Client: What is the target, and where does the binder sit?

Consultant: It is a leucine-rich repeat protein from a Planctomycetaceae bacterium, possibly just one domain. An antibody Fv sits across its strands and adjoining loops. All structures and binding effects here are computed, not measured.

Client: Here is the target: MTAVLLKGSRVGDETVATLHETPNIEALDLSDTLVTDESLQIIGGMAQLRILFLDRSNVSGVDLSDLGKLTRLQYLGVTVLGLTEDARAELQRQLPEVSISDD

And the starting antibody: VH: QVQLQQSGAELVKPGASVKLSCKASGYDFTYHYMQWVKQRPGQGLEWIGEIRPIFGSTNYNQKFKGKATLTVDTSSSTAYMQLSSLTSEDSAVYYCANDRTRSSYWGQGTTLTVSS VL: DVVMTQTPLSLPVSLGDQASISCRSSQSLQMLNGENYLHWYLQKPGQSPKLLIYKASNRASGVPDRFSGSGSGTDFTLKISRVEAEDLGVYFCSQSLTSPRTFGGGTKLEIK

The predicted pose of the binder on its target:
Amino acid sequence: MTAVLLKGSRVGDETVATLHETPNIEALDLSDTLVTDESLQIIGGMAQLRILFLDRSNVSGVDLSDLGKLTRLQYLGVTVLGLTEDARAELQRQLPEVSISDD
Amino acid sequence: QVQLQQSGAELVKPGASVKLSCKASGYDFTYHYMQWVKQRPGQGLEWIGEIRPIFGSTNYNQKFKGKATLTVDTSSSTAYMQLSSLTSEDSAVYYCANDRTRSSYWGQGTTLTVSS
Amino acid sequence: DVVMTQTPLSLPVSLGDQASISCRSSQSLQMLNGENYLHWYLQKPGQSPKLLIYKASNRASGVPDRFSGSGSGTDFTLKISRVEAEDLGVYFCSQSLTSPRTFGGGTKLEIK
Repeated sequence: MTAVLLKGSRVGDETVATLHETPNIEALDLSDTLVTDESLQIIGGMAQLRILFLDRSNVSGVDLSDLGKLTRLQYLGVTVLGLTEDARAELQRQLPEVSISDD
Repeated sequence: QVQLQQSGAELVKPGASVKLSCKASGYDFTYHYMQWVKQRPGQGLEWIGEIRPIFGSTNYNQKFKGKATLTVDTSSSTAYMQLSSLTSEDSAVYYCANDRTRSSYWGQGTTLTVSS
Repeated sequence: DVVMTQTPLSLPVSLGDQASISCRSSQSLQMLNGENYLHWYLQKPGQSPKLLIYKASNRASGVPDRFSGSGSGTDFTLKISRVEAEDLGVYFCSQSLTSPRTFGGGTKLEIK
């Protein structure tokens, strides 16, 4: 499994933007970073992604629909984001088999 | 049924090291942080740090860097904490915990006594 | 580190009394979405801490409705409407918004 761990207070959307040149990322941990909704489109293009953590990032949790293209996603960690029930339900509809954890 | 079973009480000499264990069951060990917390008798709780088992990645309280080392064995769903260069200040009850926002699961605690 | 200050340190009560415990943080615990990452635990004698209230005002599973939490930002309160014998022990507040997680010094609820 190819995993990228980009944790820390200095990691933001610019760092995520550099990942488009690493095409086979299967696991991405962006917990405790400054990443925002601006990165969701880039992350949504990582077609091999199976595991994604966004816990305690600056992603708003209001609209996660860009992640709906991640057809191989198995686990999504979204704690401490303020995830709305509507956003959770829509993403679950798009990806019926993903385990979405907001706790 | 989530359970966190911690290793038994330890009596050790100053200057030694000790490795405490925490075996998890009843939830997906690999995806969730395991935290460690120190409590001295009659004192409050101090968060030591946490480890995410799938990556072995850690976040430490700066106070415990160099004192505590967190590891996991994912095949046995067991988390470990090694405490080094022990002094009497390390005598405490140590808890492992899977302490999420809505859910909170704590081990029974391991008493460590550092005595000459 | 975010400092958590609890008052009182000791709270003697008679069974059936209302009890109130205060927790103040050195920084706001409120996220932009309005949620406050302040939690309350009870540690009964000889036991590990148990979660009572998460995100300032939400009761954890199995917690009786005589427990309620309130407050926002830096000021939080835990109330017990009618104290029962099983409520005795030490209450801690904690914050999980920033690392390291930090705890209040505790409030011992005990019988007069």

Numbering is sequential along each chain, with H: for heavy, L: for light and no prefix for the target. What about tyrosine in place of H:Glu50, which forms a salt bridge with the target's Arg56?

Consultant: That mutant is predicted to bind far worse. No reliable pose emerges, so its contacts are unknown; losing the charge is a plausible cause.

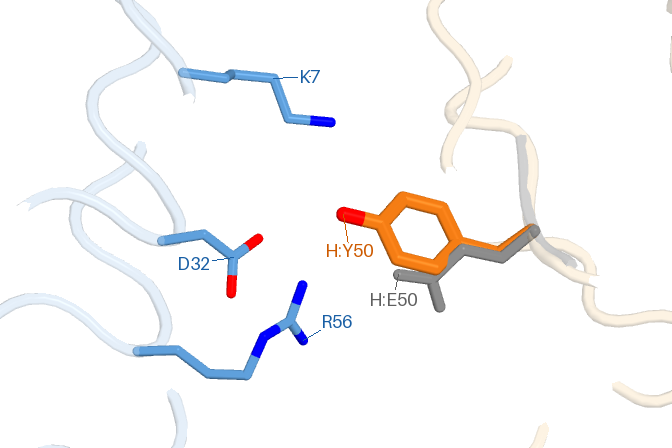
Tyrosine in place of H:Glu50, overlaid on the parent's pose near Lys7, Asp32 and Arg56, with the old side chain gray, the new orange and target residues blue. Here and below, any dashes link polar atoms that lie close in one sampled model; the discussion ignores those that don't recur across predictions.

Client: And tyrosine in place of H:Arg52? The arginine forms salt bridges with Asp29 and Asp55, hydrogen-bonds to Ser31 and rests against Phe53.

Consultant: A large predicted loss, again without a trustworthy pose. Presumably a neutral ring cannot satisfy those aspartates.

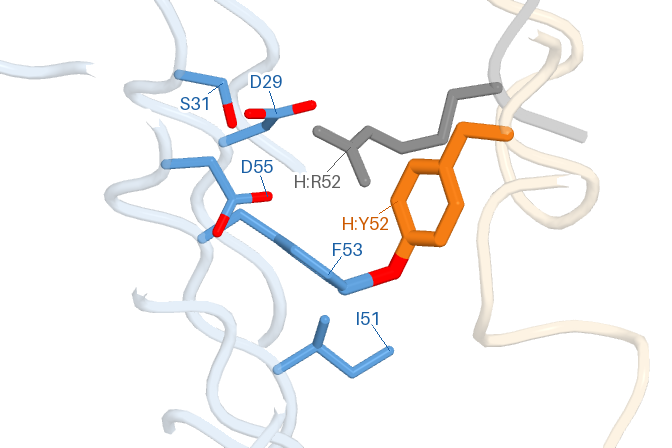
Tyrosine in place of H:Arg52, with target Asp29, Ser31, Phe53 and Asp55.

Client: What about tryptophan in place of H:Glu50, the partner of Arg56?

Consultant: It underperforms in silico. The ring lies against Arg56, but packing apparently cannot replace charge pairing.

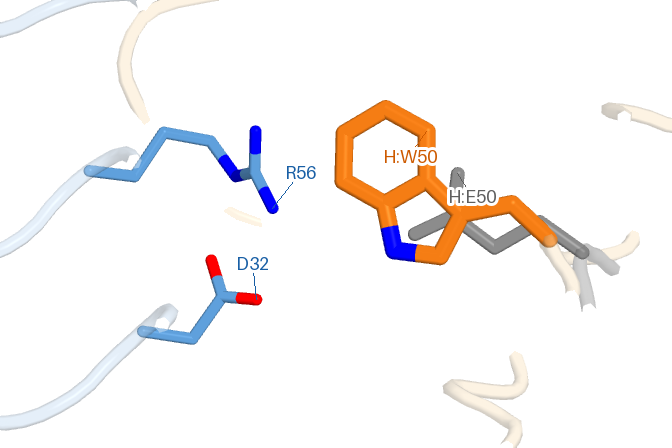
Tryptophan in place of H:Glu50, beside target Asp32 and Arg56.

Client: Suppose we put valine in place of H:Arg100 and histidine in place of L:Tyr37. The originals contact Asp103 and Val80, respectively.

Consultant: Together they are predicted to impair binding. Valine only grazes Asp103, histidine finds no lasting partner, and the pose shifts, costing H:Arg102 its salt bridge with Asp102. Either change could be responsible.

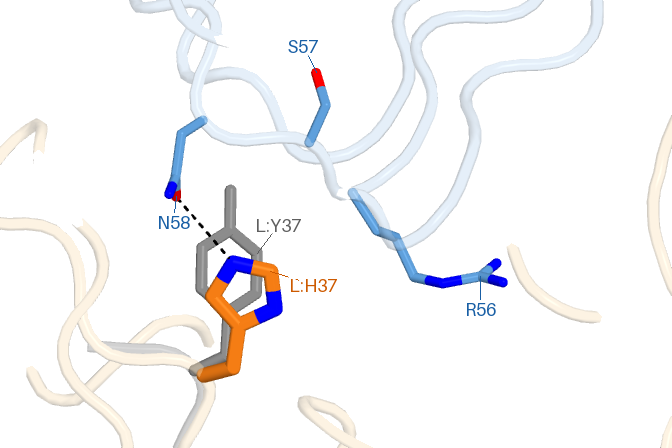
Histidine in place of L:Tyr37, with the parent overlaid on the new pose, near target Arg56, Ser57 and Asn58.

Client: How about isoleucine in place of H:Thr101, whose backbone hydrogen-bonds to Asp103?

Consultant: A predicted gain, so this becomes the parent sequence. Isoleucine keeps that bond and adds packing against Asp103, while H:Arg100 gains a salt bridge there. The larger branched side chain may help seat CDR-H3 on the target's C-terminus.

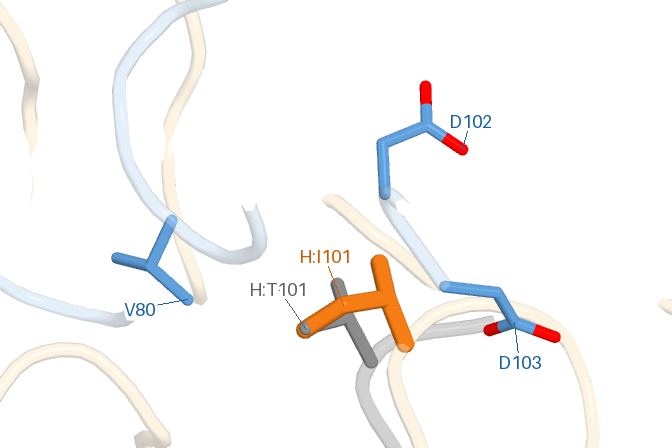
Isoleucine in place of H:Thr101, with target Val80, Asp102 and Asp103.

Client: And phenylalanine in place of that H:Ile101, with its backbone bond and packing at Asp103?

Consultant: Predicted binding is about level, and isoleucine stays. The ring touches Asp102 and Asp103, and H:Asp28 reaches Tyr75, but the backbone bond goes, as do the H:Glu50–Arg56 and H:Arg52–Asp29 salt bridges. Gains and losses may cancel.

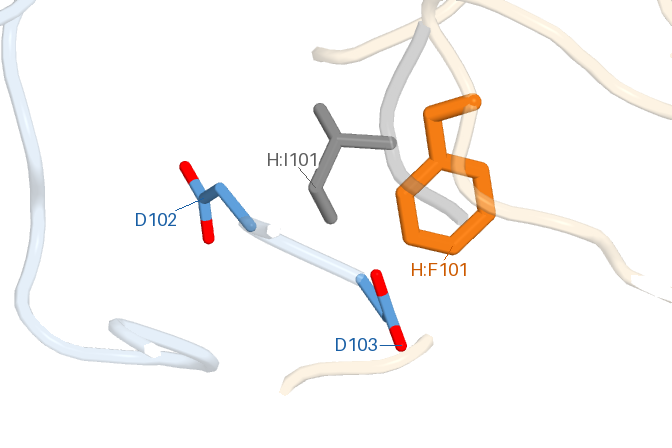
Phenylalanine in place of H:Ile101, with the parent overlaid on the new pose, beside target Asp102 and Asp103.

Client: What about leucine in place of H:Arg52, between the aspartates, plus aspartate in place of H:Thr58, which brushes Lys7?

Consultant: The pair is predicted to bind much worse. Leucine retains only the Phe53 contact, the new aspartate has no regular partner, and H:Glu50 releases Arg56. Losing arginine's polar network is the likely cause, though the changes aren't separated.

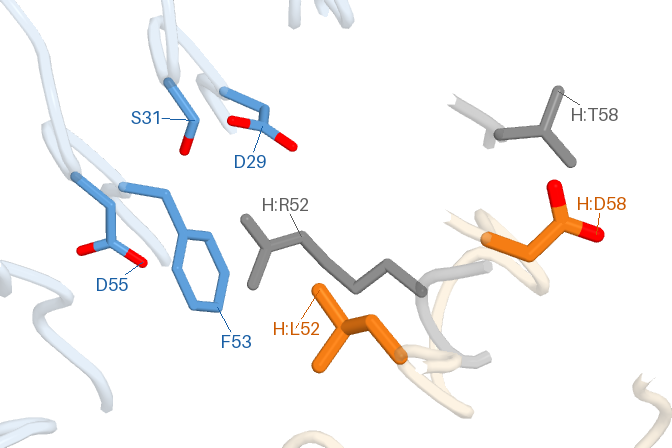
Leucine in place of H:Arg52 and aspartate in place of H:Thr58, with target Asp29, Ser31, Phe53 and Asp55.

Client: Take arginine in place of L:Leu32, which has no consistent target contact.

Consultant: It outperforms in silico and is carried forward. Arginine hydrogen-bonds to the backbone of Val59 and Leu81, probably because it has the reach and donors that leucine lacks. The gain comes despite H:Arg100 losing its salt bridge.

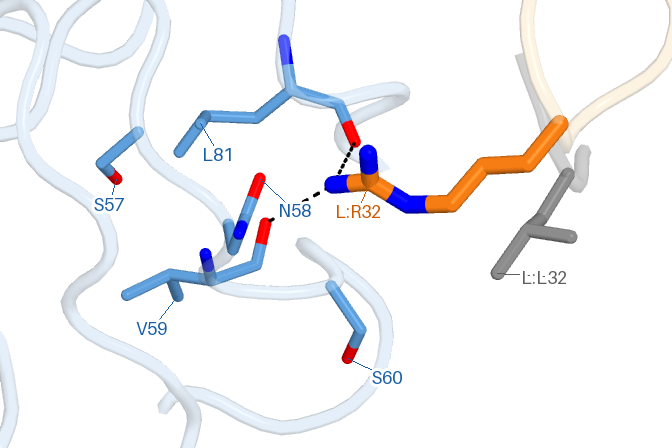
Arginine in place of L:Leu32, with target Asn58, Val59, Ser60 and Leu81.

Client: Tryptophan in place of L:Leu97, which just skims Val80?

Consultant: That is predicted to impair binding. Tryptophan makes no lasting contact, H:Ile101 stops packing against Asp103, and L:Arg32 lets go of Leu81. Its bulk may disturb neighboring loops.

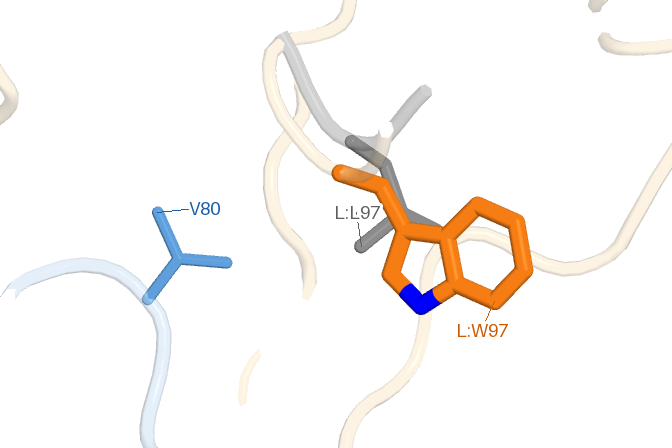
Tryptophan in place of L:Leu97, near target Val80.

Client: Consider valine in place of H:Arg52 with tyrosine in place of L:Arg32. The first arginine holds the aspartates, the second the Val59 and Leu81 backbone.

Consultant: A predicted loss. Tyrosine packs against Ser60, Val62 and Gly82 and bonds to the backbone of Gly61, Leu81 and Gly82, while valine touches Lys7 and Phe53. The missing salt bridges probably outweigh those contacts, but tyrosine's own effect is unknown.

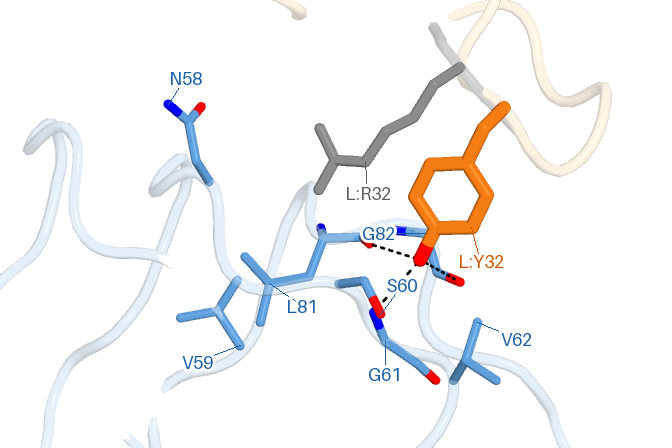
Tyrosine in place of L:Arg32, with the target's Asn58 to Val62, Leu81 and Gly82.

Client: What of arginine in place of H:His32, which lightly touches Tyr75 and Ser101?

Consultant: It underperforms badly in silico. Arginine hydrogen-bonds to Ser101 and the Asp103 backbone, but H:Ile101 loses its packing and L:Arg32 its bond to Leu81. It may crowd CDR-H3, though the contacts hardly explain so large a drop.

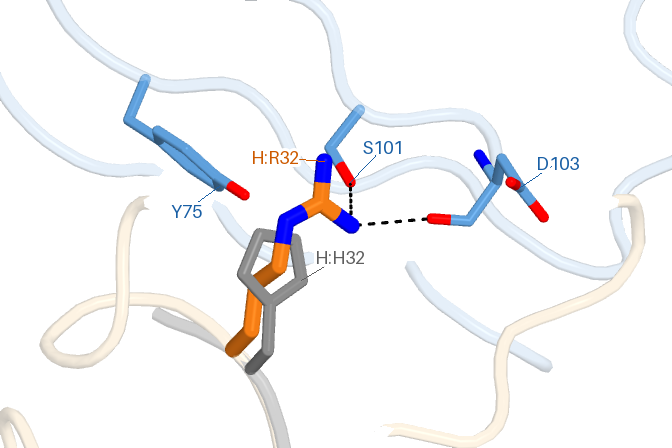
Arginine in place of H:His32, with target Tyr75, Ser101 and Asp103.

Client: And leucine in place of L:Met31, which lies against Val80 and Leu81, with glutamine in place of L:Pro100, which has no regular contact?

Consultant: This mutant is predicted to bind better and becomes the parent sequence. Leucine keeps both hydrophobic partners, and glutamine stays off the target. Elsewhere, H:Tyr33 now packs against Lys7 and L:Arg32 against Asn58. Better fit or altered loop shape could contribute; neither change can be credited alone.

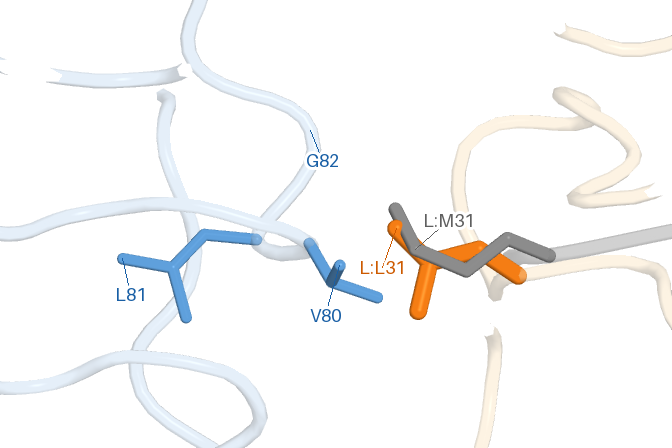
Leucine in place of L:Met31, with target Val80, Leu81 and Gly82.

Client: Arginine in place of L:Ser96, which grazes Arg56 and Val80?

Consultant: No appreciable predicted difference, so serine remains. Arginine merely brushes Val80, which may be why. H:Arg100 regains its salt bridge, while H:Tyr33 loses its Lys7 packing.

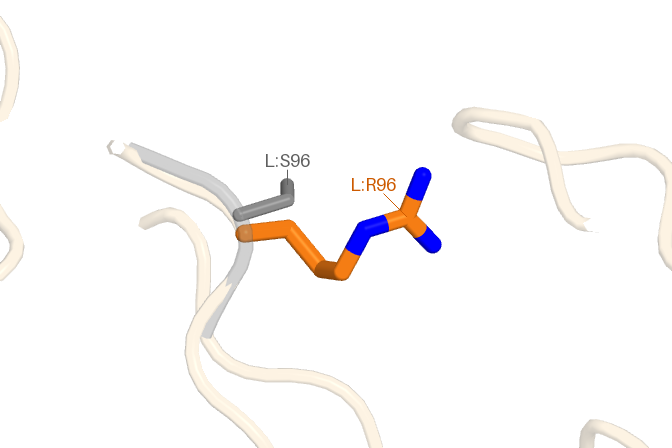
Arginine in place of L:Ser96, with no target residue close enough to draw.

Client: How about alanine in place of L:Ser99, in faint contact with Asp32 and Arg56?

Consultant: It is roughly neutral in silico and isn't kept. Alanine makes the same light contacts, suggesting the hydroxyl contributes little.

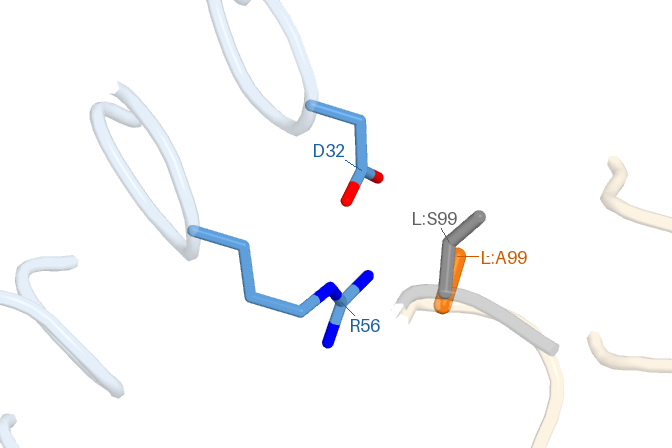
Alanine in place of L:Ser99, beside target Asp32 and Arg56.

Client: What about phenylalanine in place of that serine, plus glutamate in place of L:Arg32, now touching Asn58 and bonded to Val59's backbone?

Consultant: Predicted binding hardly moves, and the parent sequence stands. Glutamate has no stable contact, while phenylalanine packs against Asp32. The ring may compensate, or the arginine may matter less in this background.

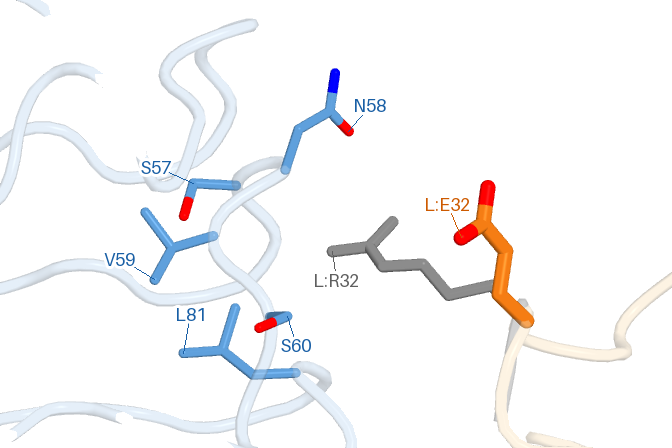
Glutamate in place of L:Arg32, with target Asn58, Val59, Ser60 and Leu81.

Client: And aspartate in place of H:Tyr31, which rests on Ile51 and Tyr75, with leucine in place of H:Ile101, bonded to and packed against Asp103?

Consultant: The combination is predicted to bind worse. Aspartate keeps Tyr75 and hydrogen-bonds to the target's Ser99 but leaves Ile51. Leucine keeps the packing without the backbone bond, and H:Arg52 loses Asp29 and Ser31. Uncovering a hydrophobic patch may hurt, but either change could be at fault.

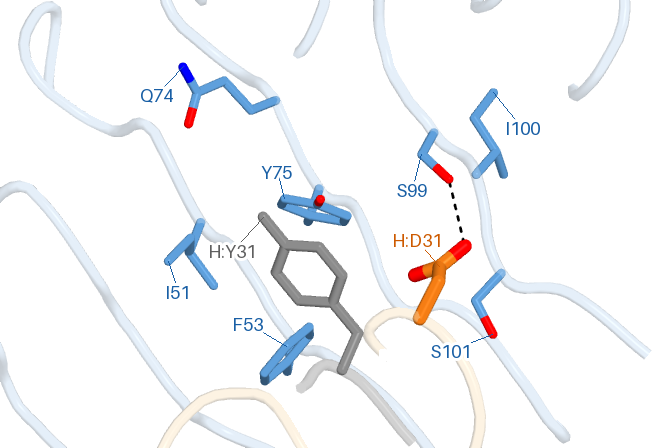
Aspartate in place of H:Tyr31, with target Ile51, Phe53, Tyr75 and Ser99.

Client: Which design comes out best?

Consultant: The one carrying H:Ile101, L:Leu31, L:Arg32 and L:Gln100. It is predicted to bind far better than the start, with a confidently modelled interface: VH: QVQLQQSGAELVKPGASVKLSCKASGYDFTYHYMQWVKQRPGQGLEWIGEIRPIFGSTNYNQKFKGKATLTVDTSSSTAYMQLSSLTSEDSAVYYCANDRIRSSYWGQGTTLTVSS VL: DVVMTQTPLSLPVSLGDQASISCRSSQSLQLRNGENYLHWYLQKPGQSPKLLIYKASNRASGVPDRFSGSGSGTDFTLKISRVEAEDLGVYFCSQSLTSQRTFGGGTKLEIK

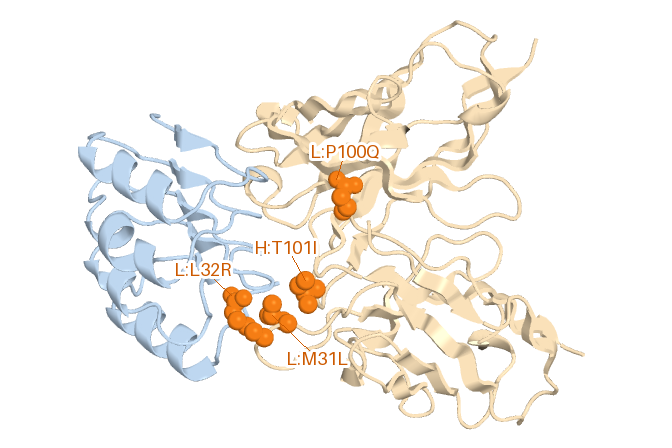
The final complex, with the target pale blue, the binder pale orange and changed side chains as orange spheres.

Client: So what does this target want from a binder?

Consultant: The predictions favor arginine at H:52 for Asp29 and Asp55, and glutamate at H:50 for a nearby positive charge, initially Arg56 and ultimately Lys7. They retain hydrophobic cover from H:Tyr31, H:Ile54 and H:Phe55 over the strands around Ile51 and Phe53.

At the target's C-terminus, they favor isoleucine or phenylalanine over threonine at H:101, with H:Arg100, H:Arg102 and H:Ser103 engaging Asp102 and Asp103. Val80 suits nonpolar packing from L:Leu31 and L:Tyr37. Arginine at L:32 can reach the target's backbone, though it appears replaceable.

They disfavor giving up the H:52 charge, aromatic rings at H:50, arginine at H:32 and tryptophan at L:97. New contacts alone do not ensure a predicted gain, especially when established ones are lost.